# Shaping an antibody Fv against a Parabacteroides leei DUF1566 protein

The target is a DUF1566 domain-containing protein from Parabacteroides leei: MSIKYQVMRANLGAATNWASAWKACKAYKGEGGNEGDWRLPTQRELLMIWILYPQLIGKGGFTTYSTNYYWSSSEYSANLAWNMLFINGFASSTSKTSSYYVRCIRDL

The starting antibody Fv is: VH: EVQLVESGGGLVQPGGSLRLSCAASEFTFSIYSMSWVRQAPGKGLEWVSVIFVQGLTKYADSVKGRFTISRDNSKNTLYLQMNSLRAEDTGVYYCARHSQPRLEYWGQGTLVTVSS VL: DIQMTQSPSSLSASVGDRVTITCQASQDIGKFVNWYQQKPGKAPKLLIFDATSLQTGVPSRFSASGSGTDFTFTISSLQPEDIATYYCHQSMYWPTTFGQGTRLEIK

The two are predicted to dock like this:
């Protein structure tokens, strides 16, 4: 079985809260996608991206590791959503009002 | 109030096996990554293995292929299956809860002695 | 693998003294350094995380600084209950690694 995603090659703007991160992905039209094609990755998808990251940085235009946190679409509670510290792959749940980076994905 | 209680340590001959357990309470176990860290008598701390909240596992090179970390979220329990034990595996084994990226809470440990 | 080298390996000081322990990483680990206290016969206890942040409930006489490869841990006024072995720990890369420890005694 082949699961195909396109991952954005760079962060989508500056760090932002969870609601804005979700909206920014939905509005994004770049890298050959149409409006509505892009979404936040789930926490499991972020982990897969992290596992595959050495292969991704060999592709043109893909930025290197970040020491920052990235939002996932995975919700924990009304006030908390999952993020990942991308450098080491650890997930944590945190306030939806926190400011974290965004890299959207789209299904191909 | 976080509590981590290790059990299953003991005396075993080289080549033998042990299964360690870590009973967790007073927190939501399923949302935390967990590690085992060991300490040989009179020596420093050595990280052994981690299991991520998503289920990915990683191991120190000294234990790869011999040790298996696992968890049962329904029982709030972390496990370490130790096979092909060697004298250098002797030590106190701690389970520890990550608050990313640090090891925030530790159990009191269980002693494993590998000796003829 | 990241080697964490602590100095000194043992230290004697008097109550009230300022105590400094250093830790050097074999490569740049940013601020991903944590400091633990281990009293004889006990499990390690987290004191400081992310190079400078004090864990909840830890007395303010404990502090730390640094980034990159050079890190410092300080007890501003040594108390009798601070007798322990202290470890630095890098949490940026796998395998996560500890310094060899610094044993602190009261004169």
């Amino acid at each position: 079985m082949s699961i195909k995603y396109q991952v954005m090659r760079a962060n989508l703007g500056a760090a932002t809260n969870w609601a804005s991160a979700w909206k920014a992905c939905k509005a994004y039209k770049g890298e050959g996608g149409n409006e509505g094609d892009w979404r936040l990755p789930t926490q499991r998808e972020l982990l897969m991206i992290w596992i595959l990251y050495p292969q991704l940085i060999g592709k043109g235009g893909f930025t290197t590791y970040s020491t920052n946190y990235y939002w996932s679409s995975s919700e924990y509670s009304a006030n908390l959503a999952w993020n990942m510290l991308f450098i080491n792959g650890f997930a944590s749940s945190t306030s939806k009002t926190s400011s974290y980076y965004v890299r959207c994905i789209r299904d191909l | 109030e976080v509590q981590l209680v290790e059990s299953g340590g003991g005396l075993v001959q080289p080549g033998g096996s042990l299964r360690l357990s870590c009973a967790a309470s007073e927190f939501t176990f399923s949302i935390y990554s967990m590690s085992w860290v060991r300490q040989a008598p009179g020596k420093g701390l050595e990280w052994v293995s981690v299991i991520f909240v998503q289920g990915l596992t990683k191991y120190a090179d000294s234990v790869k292929g011999r040790f298996t970390i696992s968890r049962d979220n329904s029982k709030n329990t972390l496990y370490l299956q130790m096979n092909s034990l060697r004298a250098e595996d002797t030590g106190v084994y701690y389970c520890a809860r990550h608050s990313q990226p640090r090891l925030e809470y530790w159990g009191q440990g269980t002693l494993v002695t590998v000796s003829s | 693998d990241i080697q964490m080298t602590q100095s000194p390996s043992s230290l004697s000081a008097s109550v009230g003294d300022r105590v400094t322990i250093t830790c050097q990483a074999s490569q740049d680990i940013g601020k991903f350094v944590n400091w633990y206290q281990q009293k004889p016969g006990k499990a390690p206890k987290l004191l400081i995380f992310d190079a400078t942040s004090l864990q909840t409930g830890v007395p303010s006489r404990f502090s730390a600084s640094g980034s990159g490869t050079d890190f410092t841990f300080t007890i501003s006024s040594l108390q009798p209950e601070d007798i322990a072995t202290y470890y630095c720990h890098q949490s940026m890369y796998w395998p996560t690694t500890f310094g060899q420890g610094t044993r602190l005694e009261i004169k």

Binder residues carry the prefix HC (heavy chain) or LC (light chain), and unprefixed residues belong to the target. Numbering runs sequentially along each chain and follows no antibody scheme.

The site is largely hydrophobic, with L47, W50 and I51 in helical structure, W82, L85 and F90 on strands, and Y76, I87 and N88 in loops. At the start, CDR-H2 covers the helical part, side chains from both binder chains gather around F90, and CDR-L3 hydrogen-bonds to N88. All structures and binding outcomes here are computed, and none has been checked by experiment. Each candidate is built on the best design so far, the incumbent, and compared with it.

## HC P101Y

The first candidate replaces HC P101, a CDR-H3 proline resting on target L85, with tyrosine. The model suggests that this leaves affinity lower than before, so the starting design remains the incumbent.

The tyrosine still meets L85, and HC Q100 gains a hydrogen bond to target Y69, so the contacts do not explain the loss. Proline restricts the backbone and may hold this loop in a useful shape.

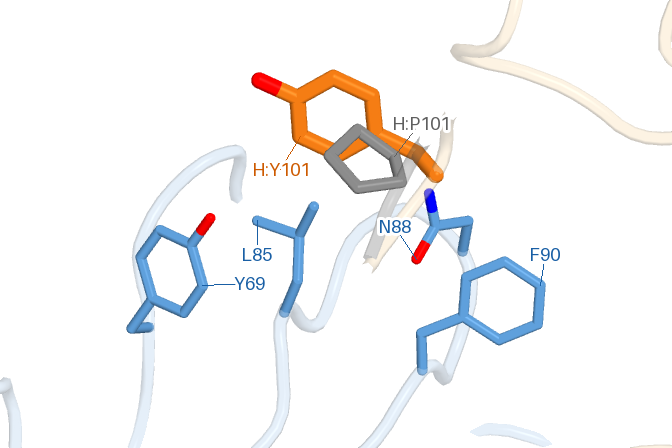
HC P101Y beside target Y69, L85, N88 and F90, with the old side chain in gray, the new one in orange and target residues in blue. Throughout, dashed lines are the polar contacts of just the one model drawn; the text goes by what most predictions agree on, which may be fewer bonds.

## HC I31V + HC S33T + LC S91K

HC I31 lies against target Y76 and W82, HC S33 touches F90, and the backbone of LC S91 hydrogen-bonds to N88. Introduced together, valine, threonine and lysine at these positions are a large setback for predicted binding, and the candidate is dropped.

No reliable bound arrangement emerges. A long, charged lysine may be hard to accommodate near N88, but any of the replacements could be responsible.

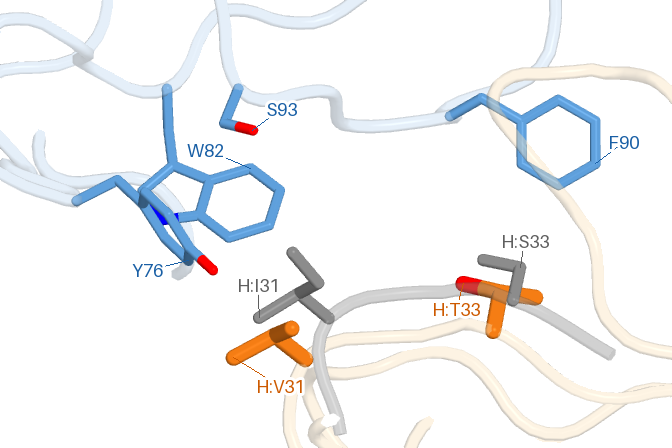
HC I31V and HC S33T with target Y76, W82, F90 and S93.

## HC L56F

In CDR-H2, HC L56 contacts the helical target residues L47 and I51. When it becomes phenylalanine, predicted binding gets better, and this candidate becomes the incumbent.

The ring keeps those partners and also reaches target W50. A broader, aromatic side chain probably covers this hydrophobic patch more completely.

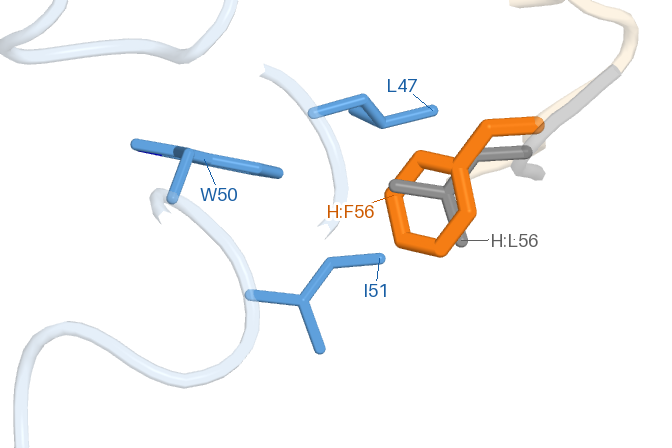
HC L56F with target L47, W50 and I51.

## HC V53I + HC Q100M + HC P101Y

In the incumbent, HC V53 touches target W82, HC Q100 lies against F90 and S92 with a hydrogen bond to the latter, and HC P101 meets L85 and F90. Changing them to isoleucine, methionine and tyrosine makes for a worse predicted binder, and none is kept.

HC I53 and HC Y101 retain the old partners, but HC M100 contacts only Y69, and HC F56 loses L47. Methionine cannot reproduce the amide's hydrogen bond, which may matter, although HC P101Y is already unfavorable alone in the starting design.

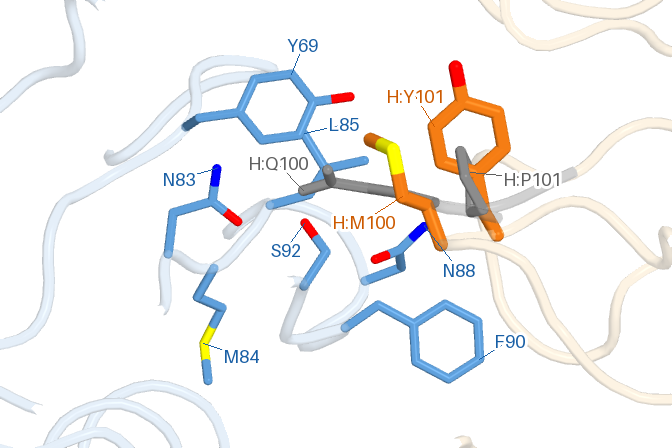
HC Q100M and HC P101Y among target residues including Y69, L85, F90 and S92.

## LC M92E + LC W94L

Glutamate replaces LC M92, which touches target I87. Leucine replaces LC W94, which contacts W50, N88 and F90 and hydrogen-bonds to the N88 backbone. With this pair in place, the target is predicted to be engaged far worse than by the incumbent, which stays.

The model cannot place this candidate with confidence. Leucine lacks the ring and its hydrogen-bond donor, while glutamate puts charge beside a hydrophobic residue, and either could be costly.

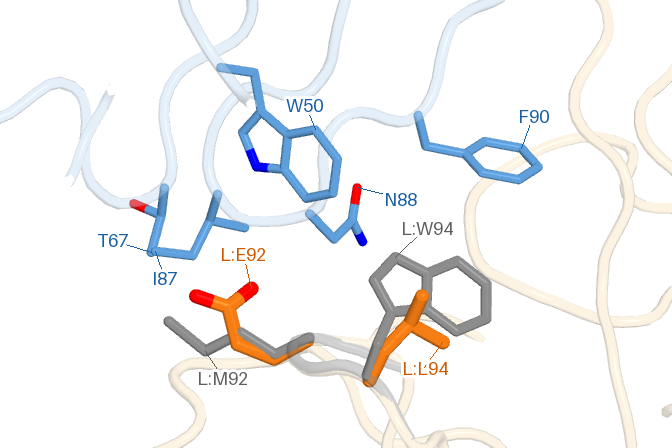
LC M92E and LC W94L laid onto the earlier design's pose, with target W50, T67, I87, N88 and F90.

## HC F52L + LC Y93L + LC W94Y

Leucines replace HC F52, which contacts target L47, W50 and G89, and LC Y93, which contacts I87. Tyrosine takes the place of LC W94 against W50, N88 and F90. The model suggests that affinity ends up higher than before, and all three replacements are carried forward.

HC L52 now sits on G89 and F90, LC L93 stays on I87, and LC Y94 preserves the tryptophan's contacts, including its hydrogen bond. Elsewhere, HC Q54 gains a hydrogen bond to the G89 backbone, the LC M92 backbone gains one to N88, and HC Q100 reaches L85. Smaller side chains may let the loops settle closer, though no single replacement can take the credit.

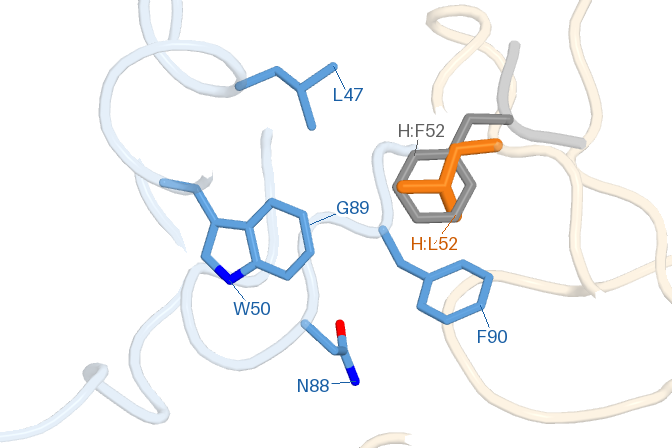
HC F52L with target L47, W50, N88, G89 and F90.

## LC G30Y

LC G30, in CDR-L1, has no lasting contact with the target. Introducing tyrosine here is a neutral change for predicted binding, and the incumbent stands.

The ring does reach target T67. This contact perhaps buries too little surface to make a difference.

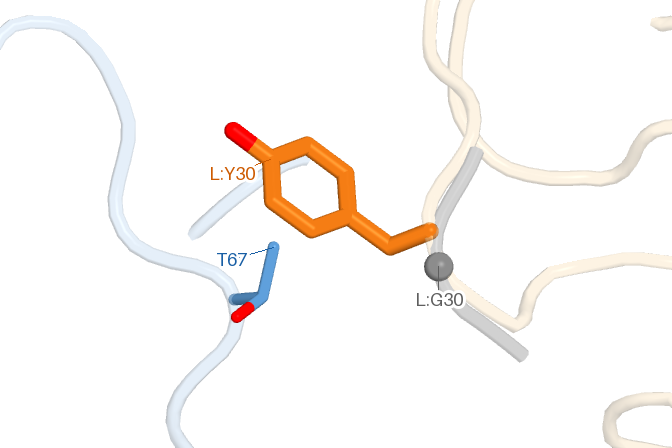
LC G30Y with target T67.

## LC G30Y + LC T96L

The same tyrosine is now paired with leucine in place of LC T96 in CDR-L3. Neither original residue touches the target steadily. With this pair, modelled binding gets better, and both replacements enter the incumbent.

LC Y30 again meets T67, while LC L96 joins the side chains around target F90. Because the tyrosine alone is neutral, the gain points to the leucine, at least in this combination. Its nonpolar side chain probably helps enclose the F90 ring.

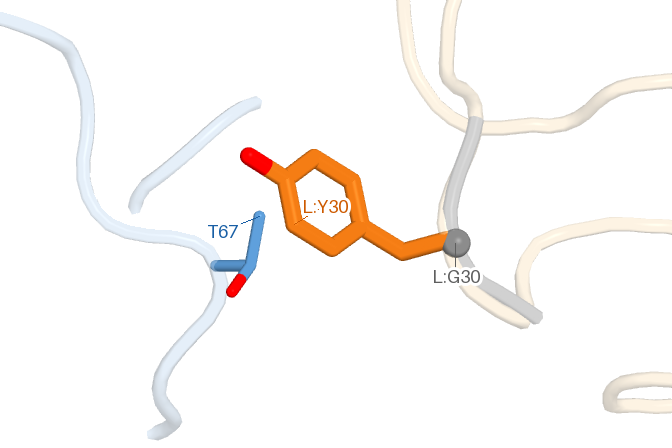
LC G30Y, one of the paired replacements, beside target T67.

## HC Y32H

HC Y32 belongs to CDR-H1 but makes no persistent target contact. Histidine here makes for an essentially unchanged binder in the prediction and is not adopted.

The histidine also stays clear of the target, which likely explains the indifference.

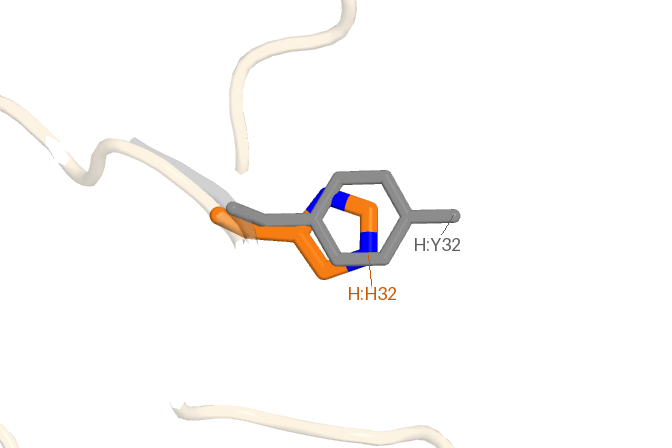
HC Y32H, with no target residue near enough to draw.

## HC I31F + HC F56I + LC Y30W

Phenylalanine replaces HC I31 against target Y76 and W82, isoleucine replaces HC F56 against W50 and I51, and tryptophan replaces LC Y30 against T67. With these in place, the target is expected to be engaged worse than by the incumbent, so they are discarded.

The enlarged side chains keep their partners. HC I56, however, touches only L47, and HC L52 loses G89. Giving up the ring at HC 56 is a plausible cause, since leucine also does less well there, but the other replacements may contribute.

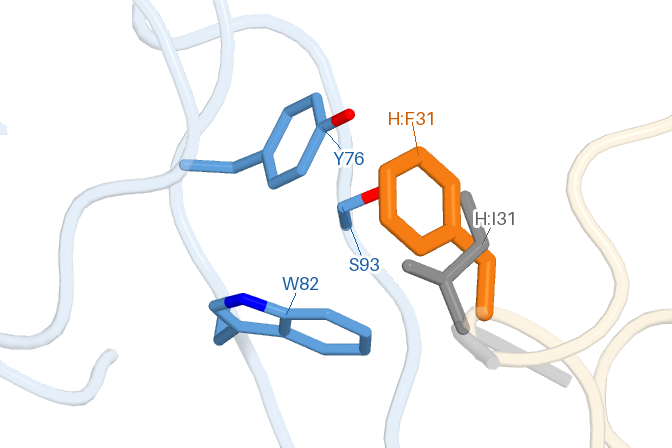
HC I31F with target Y76, W82 and S93.

## HC V50L + HC Q100Y + LC F32M

HC V50 touches target F90, and LC F32 touches T67 and L85. HC Q100 now contacts Y69, L85, F90 and S92, and hydrogen-bonds to N83 and the F90 backbone. The model suggests that HC V50L + HC Q100Y + LC F32M lowers affinity, and the incumbent is retained.

HC L50 stays on F90, and LC M32 adds I87 to the old contacts. HC Y100 keeps only Y69 and S92, without the hydrogen bonds. Loss of the glutamine's polar network is the likeliest explanation, though it is not tested alone.

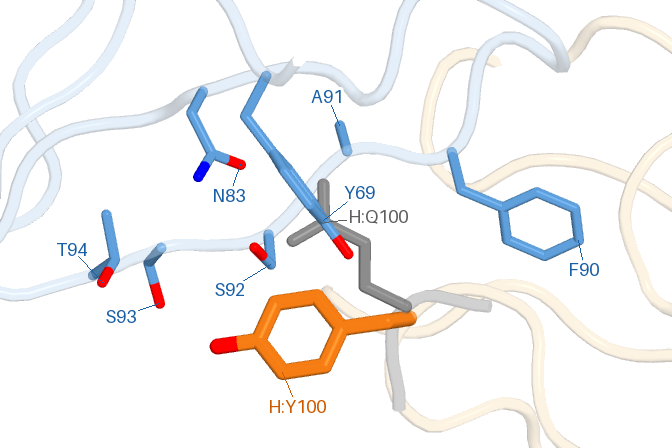
HC Q100Y among target residues including Y69, N83, F90 and S92.

## LC K31R + LC F32L + LC Y94S

LC K31 has no stable partner on the target, LC F32 rests on T67 and L85, and LC Y94 contacts W50, N88 and F90 while bonding to the N88 backbone. Introducing arginine, leucine and serine, respectively, is a severe setback for computed binding, and the candidate is rejected.

LC R31 hydrogen-bonds to the T67 backbone, but LC L32 keeps only L85 and LC S94 loses steady contact altogether. HC Q100 gives up L85 and its bond to F90 for contact with target T94 and a hydrogen bond to target Y100. HC L52 loses G89, and HC F56 regains L47. These scattered changes suggest a shifted interface, plausibly because serine cannot fill the space left by the ring.

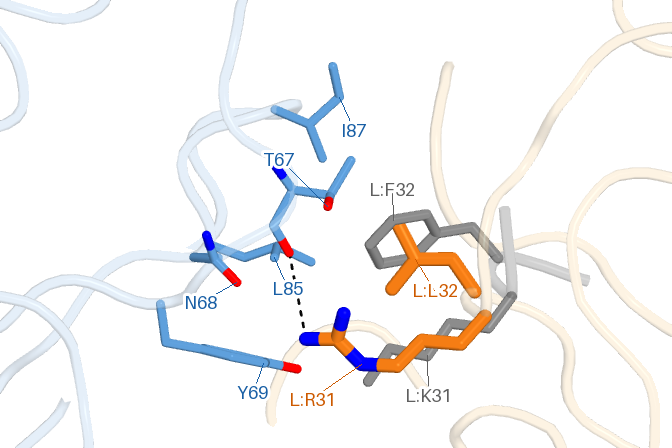
LC F32L and LC K31R with target T67, N68, Y69, L85 and I87.

## HC S99E + LC Q55H

Neither HC S99 in CDR-H3 nor LC Q55 in CDR-L2 holds a contact with the target. When they become glutamate and histidine, predicted binding stays about where it was, and the pair is not kept.

HC E99 only grazes target S92, and LC H55 finds no partner, so neither seems to add useful surface.

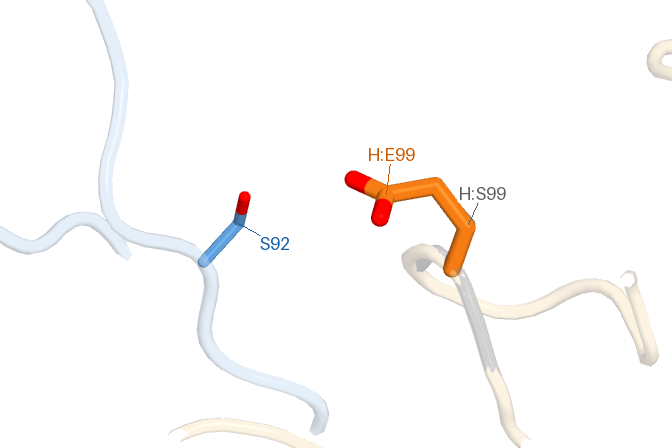
HC S99E with target S92.

## HC Y32H + LC S53N

Histidine again replaces HC Y32, now with asparagine for LC S53 in CDR-L2. Neither old residue engages the target consistently. In the model, the pair makes for much the same binder, and the incumbent holds.

The new residues also lack steady contacts, as expected for positions outside the working interface.

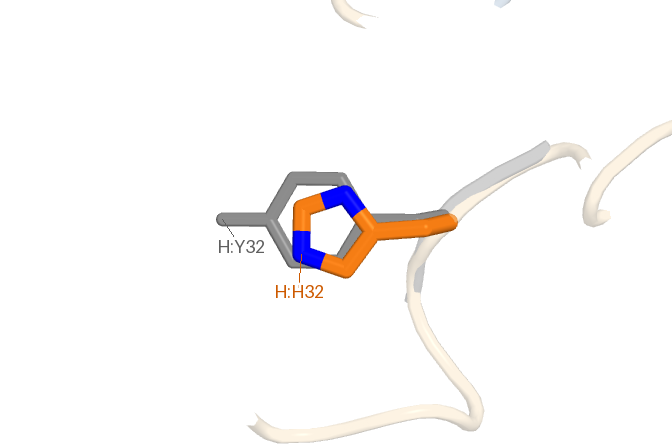
HC Y32H in the paired candidate, with no target residue within drawing range.

## HC L103I

HC L103, a CDR-H3 residue without a regular target contact, becomes its isomer isoleucine. With this in place, the target is predicted to be engaged about as well as by the incumbent, so leucine stays.

Isoleucine makes no lasting contact either, and the loop apparently tolerates its different branching.

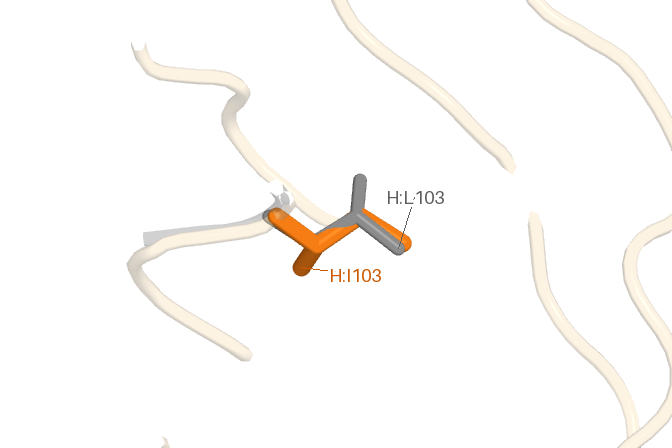
HC L103I, with no target residue close enough to show.

## HC V53I + HC P101G + LC Y94R

Isoleucine replaces HC V53 on target W82, and glycine replaces HC P101 on L85 and F90. Arginine replaces LC Y94, the partner of W50, N88 and F90. The model suggests that this leaves affinity far lower than before, and nothing is carried forward.

There is no dependable complex from which to read contacts. Glycine may loosen CDR-H3, and arginine would bring charge into a largely aromatic patch, but their effects cannot be separated from each other or from HC V53I.

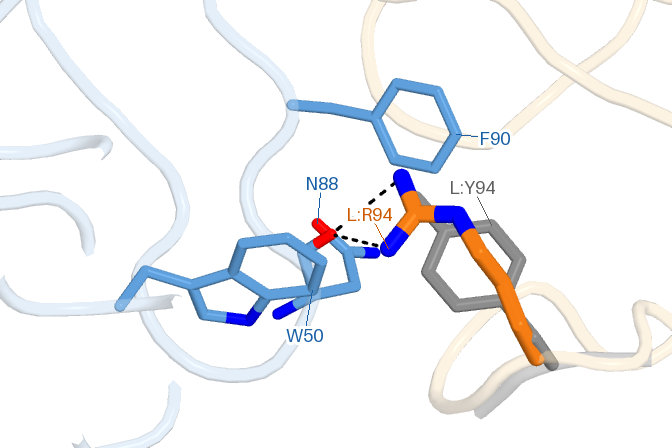
LC Y94R with target W50, N88 and F90.

## LC S53N

Asparagine is now tried alone at LC S53, which has no sustained target contact. It is a neutral change for predicted binding and is not adopted.

LC N53 likewise stays off the target, in keeping with its behavior alongside HC Y32H.

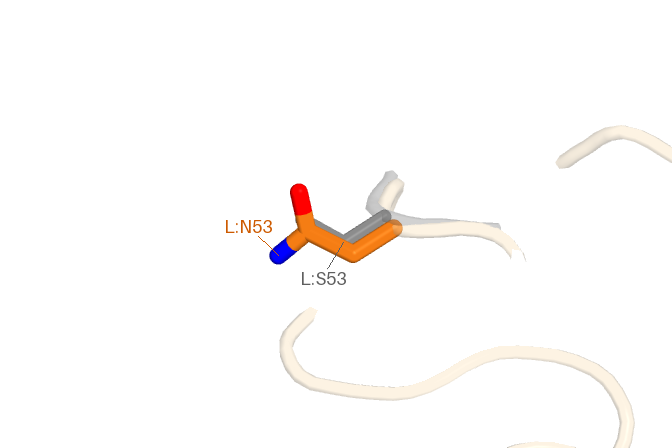
LC S53N, with no target residue near enough to appear.

## HC F52L + HC L56F + LC G30Y + LC Y93L + LC W94Y + LC T96L

The best design overall is the incumbent established by LC G30Y + LC T96L, which carries these six replacements. It is predicted to bind far better than the starting Fv, and its interface is modelled with confidence.

Its sequence is: VH: EVQLVESGGGLVQPGGSLRLSCAASEFTFSIYSMSWVRQAPGKGLEWVSVILVQGFTKYADSVKGRFTISRDNSKNTLYLQMNSLRAEDTGVYYCARHSQPRLEYWGQGTLVTVSS VL: DIQMTQSPSSLSASVGDRVTITCQASQDIYKFVNWYQQKPGKAPKLLIFDATSLQTGVPSRFSASGSGTDFTFTISSLQPEDIATYYCHQSMLYPLTFGQGTRLEIK

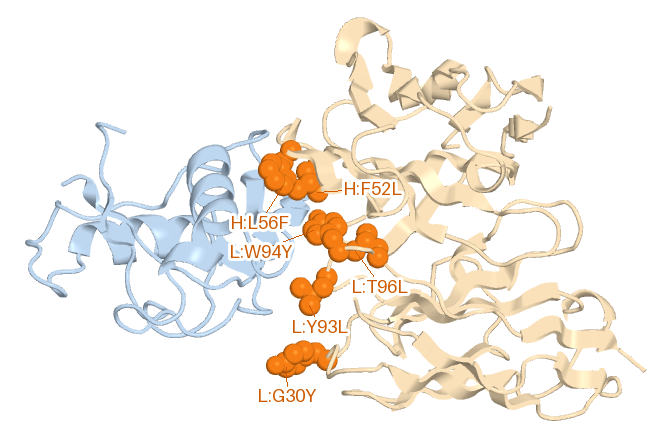
The whole final complex, with the target in pale blue, the binder in pale orange and side chains that differ from the start as orange spheres.

## What this target wants from a binder

The predictions favor close, largely nonpolar packing around target F90, supplied by HC V50, HC L52, HC P101 and LC L96 alongside HC S33 and HC H98. They favor a ring at HC 56 to cover W50 and I51. At LC 94 they favor an aromatic that can hydrogen-bond to the N88 backbone, either tyrosine or tryptophan, and every candidate with something else there fares far worse, though always with other replacements present.

Polar contacts appear to position this packing. HC Q54 bonds to the G89 backbone, HC Q100 to N83 and the F90 backbone, and the CDR-L3 backbone to N88. Hydrophobic residues complete the interface, with HC I31 and HC V53 on W82, LC F32 on L85, and LC M92 and LC L93 on I87.

The predictions argue against tyrosine at HC 101. Less directly, they discourage glycine there, loss of the glutamine at HC 100, and charge at LC 91, LC 92 or LC 94. The replacements tried at HC 32, HC 99, HC 103, LC 53 and LC 55 make little difference, and the predicted gains come with refining the fit around W50, N88 and F90.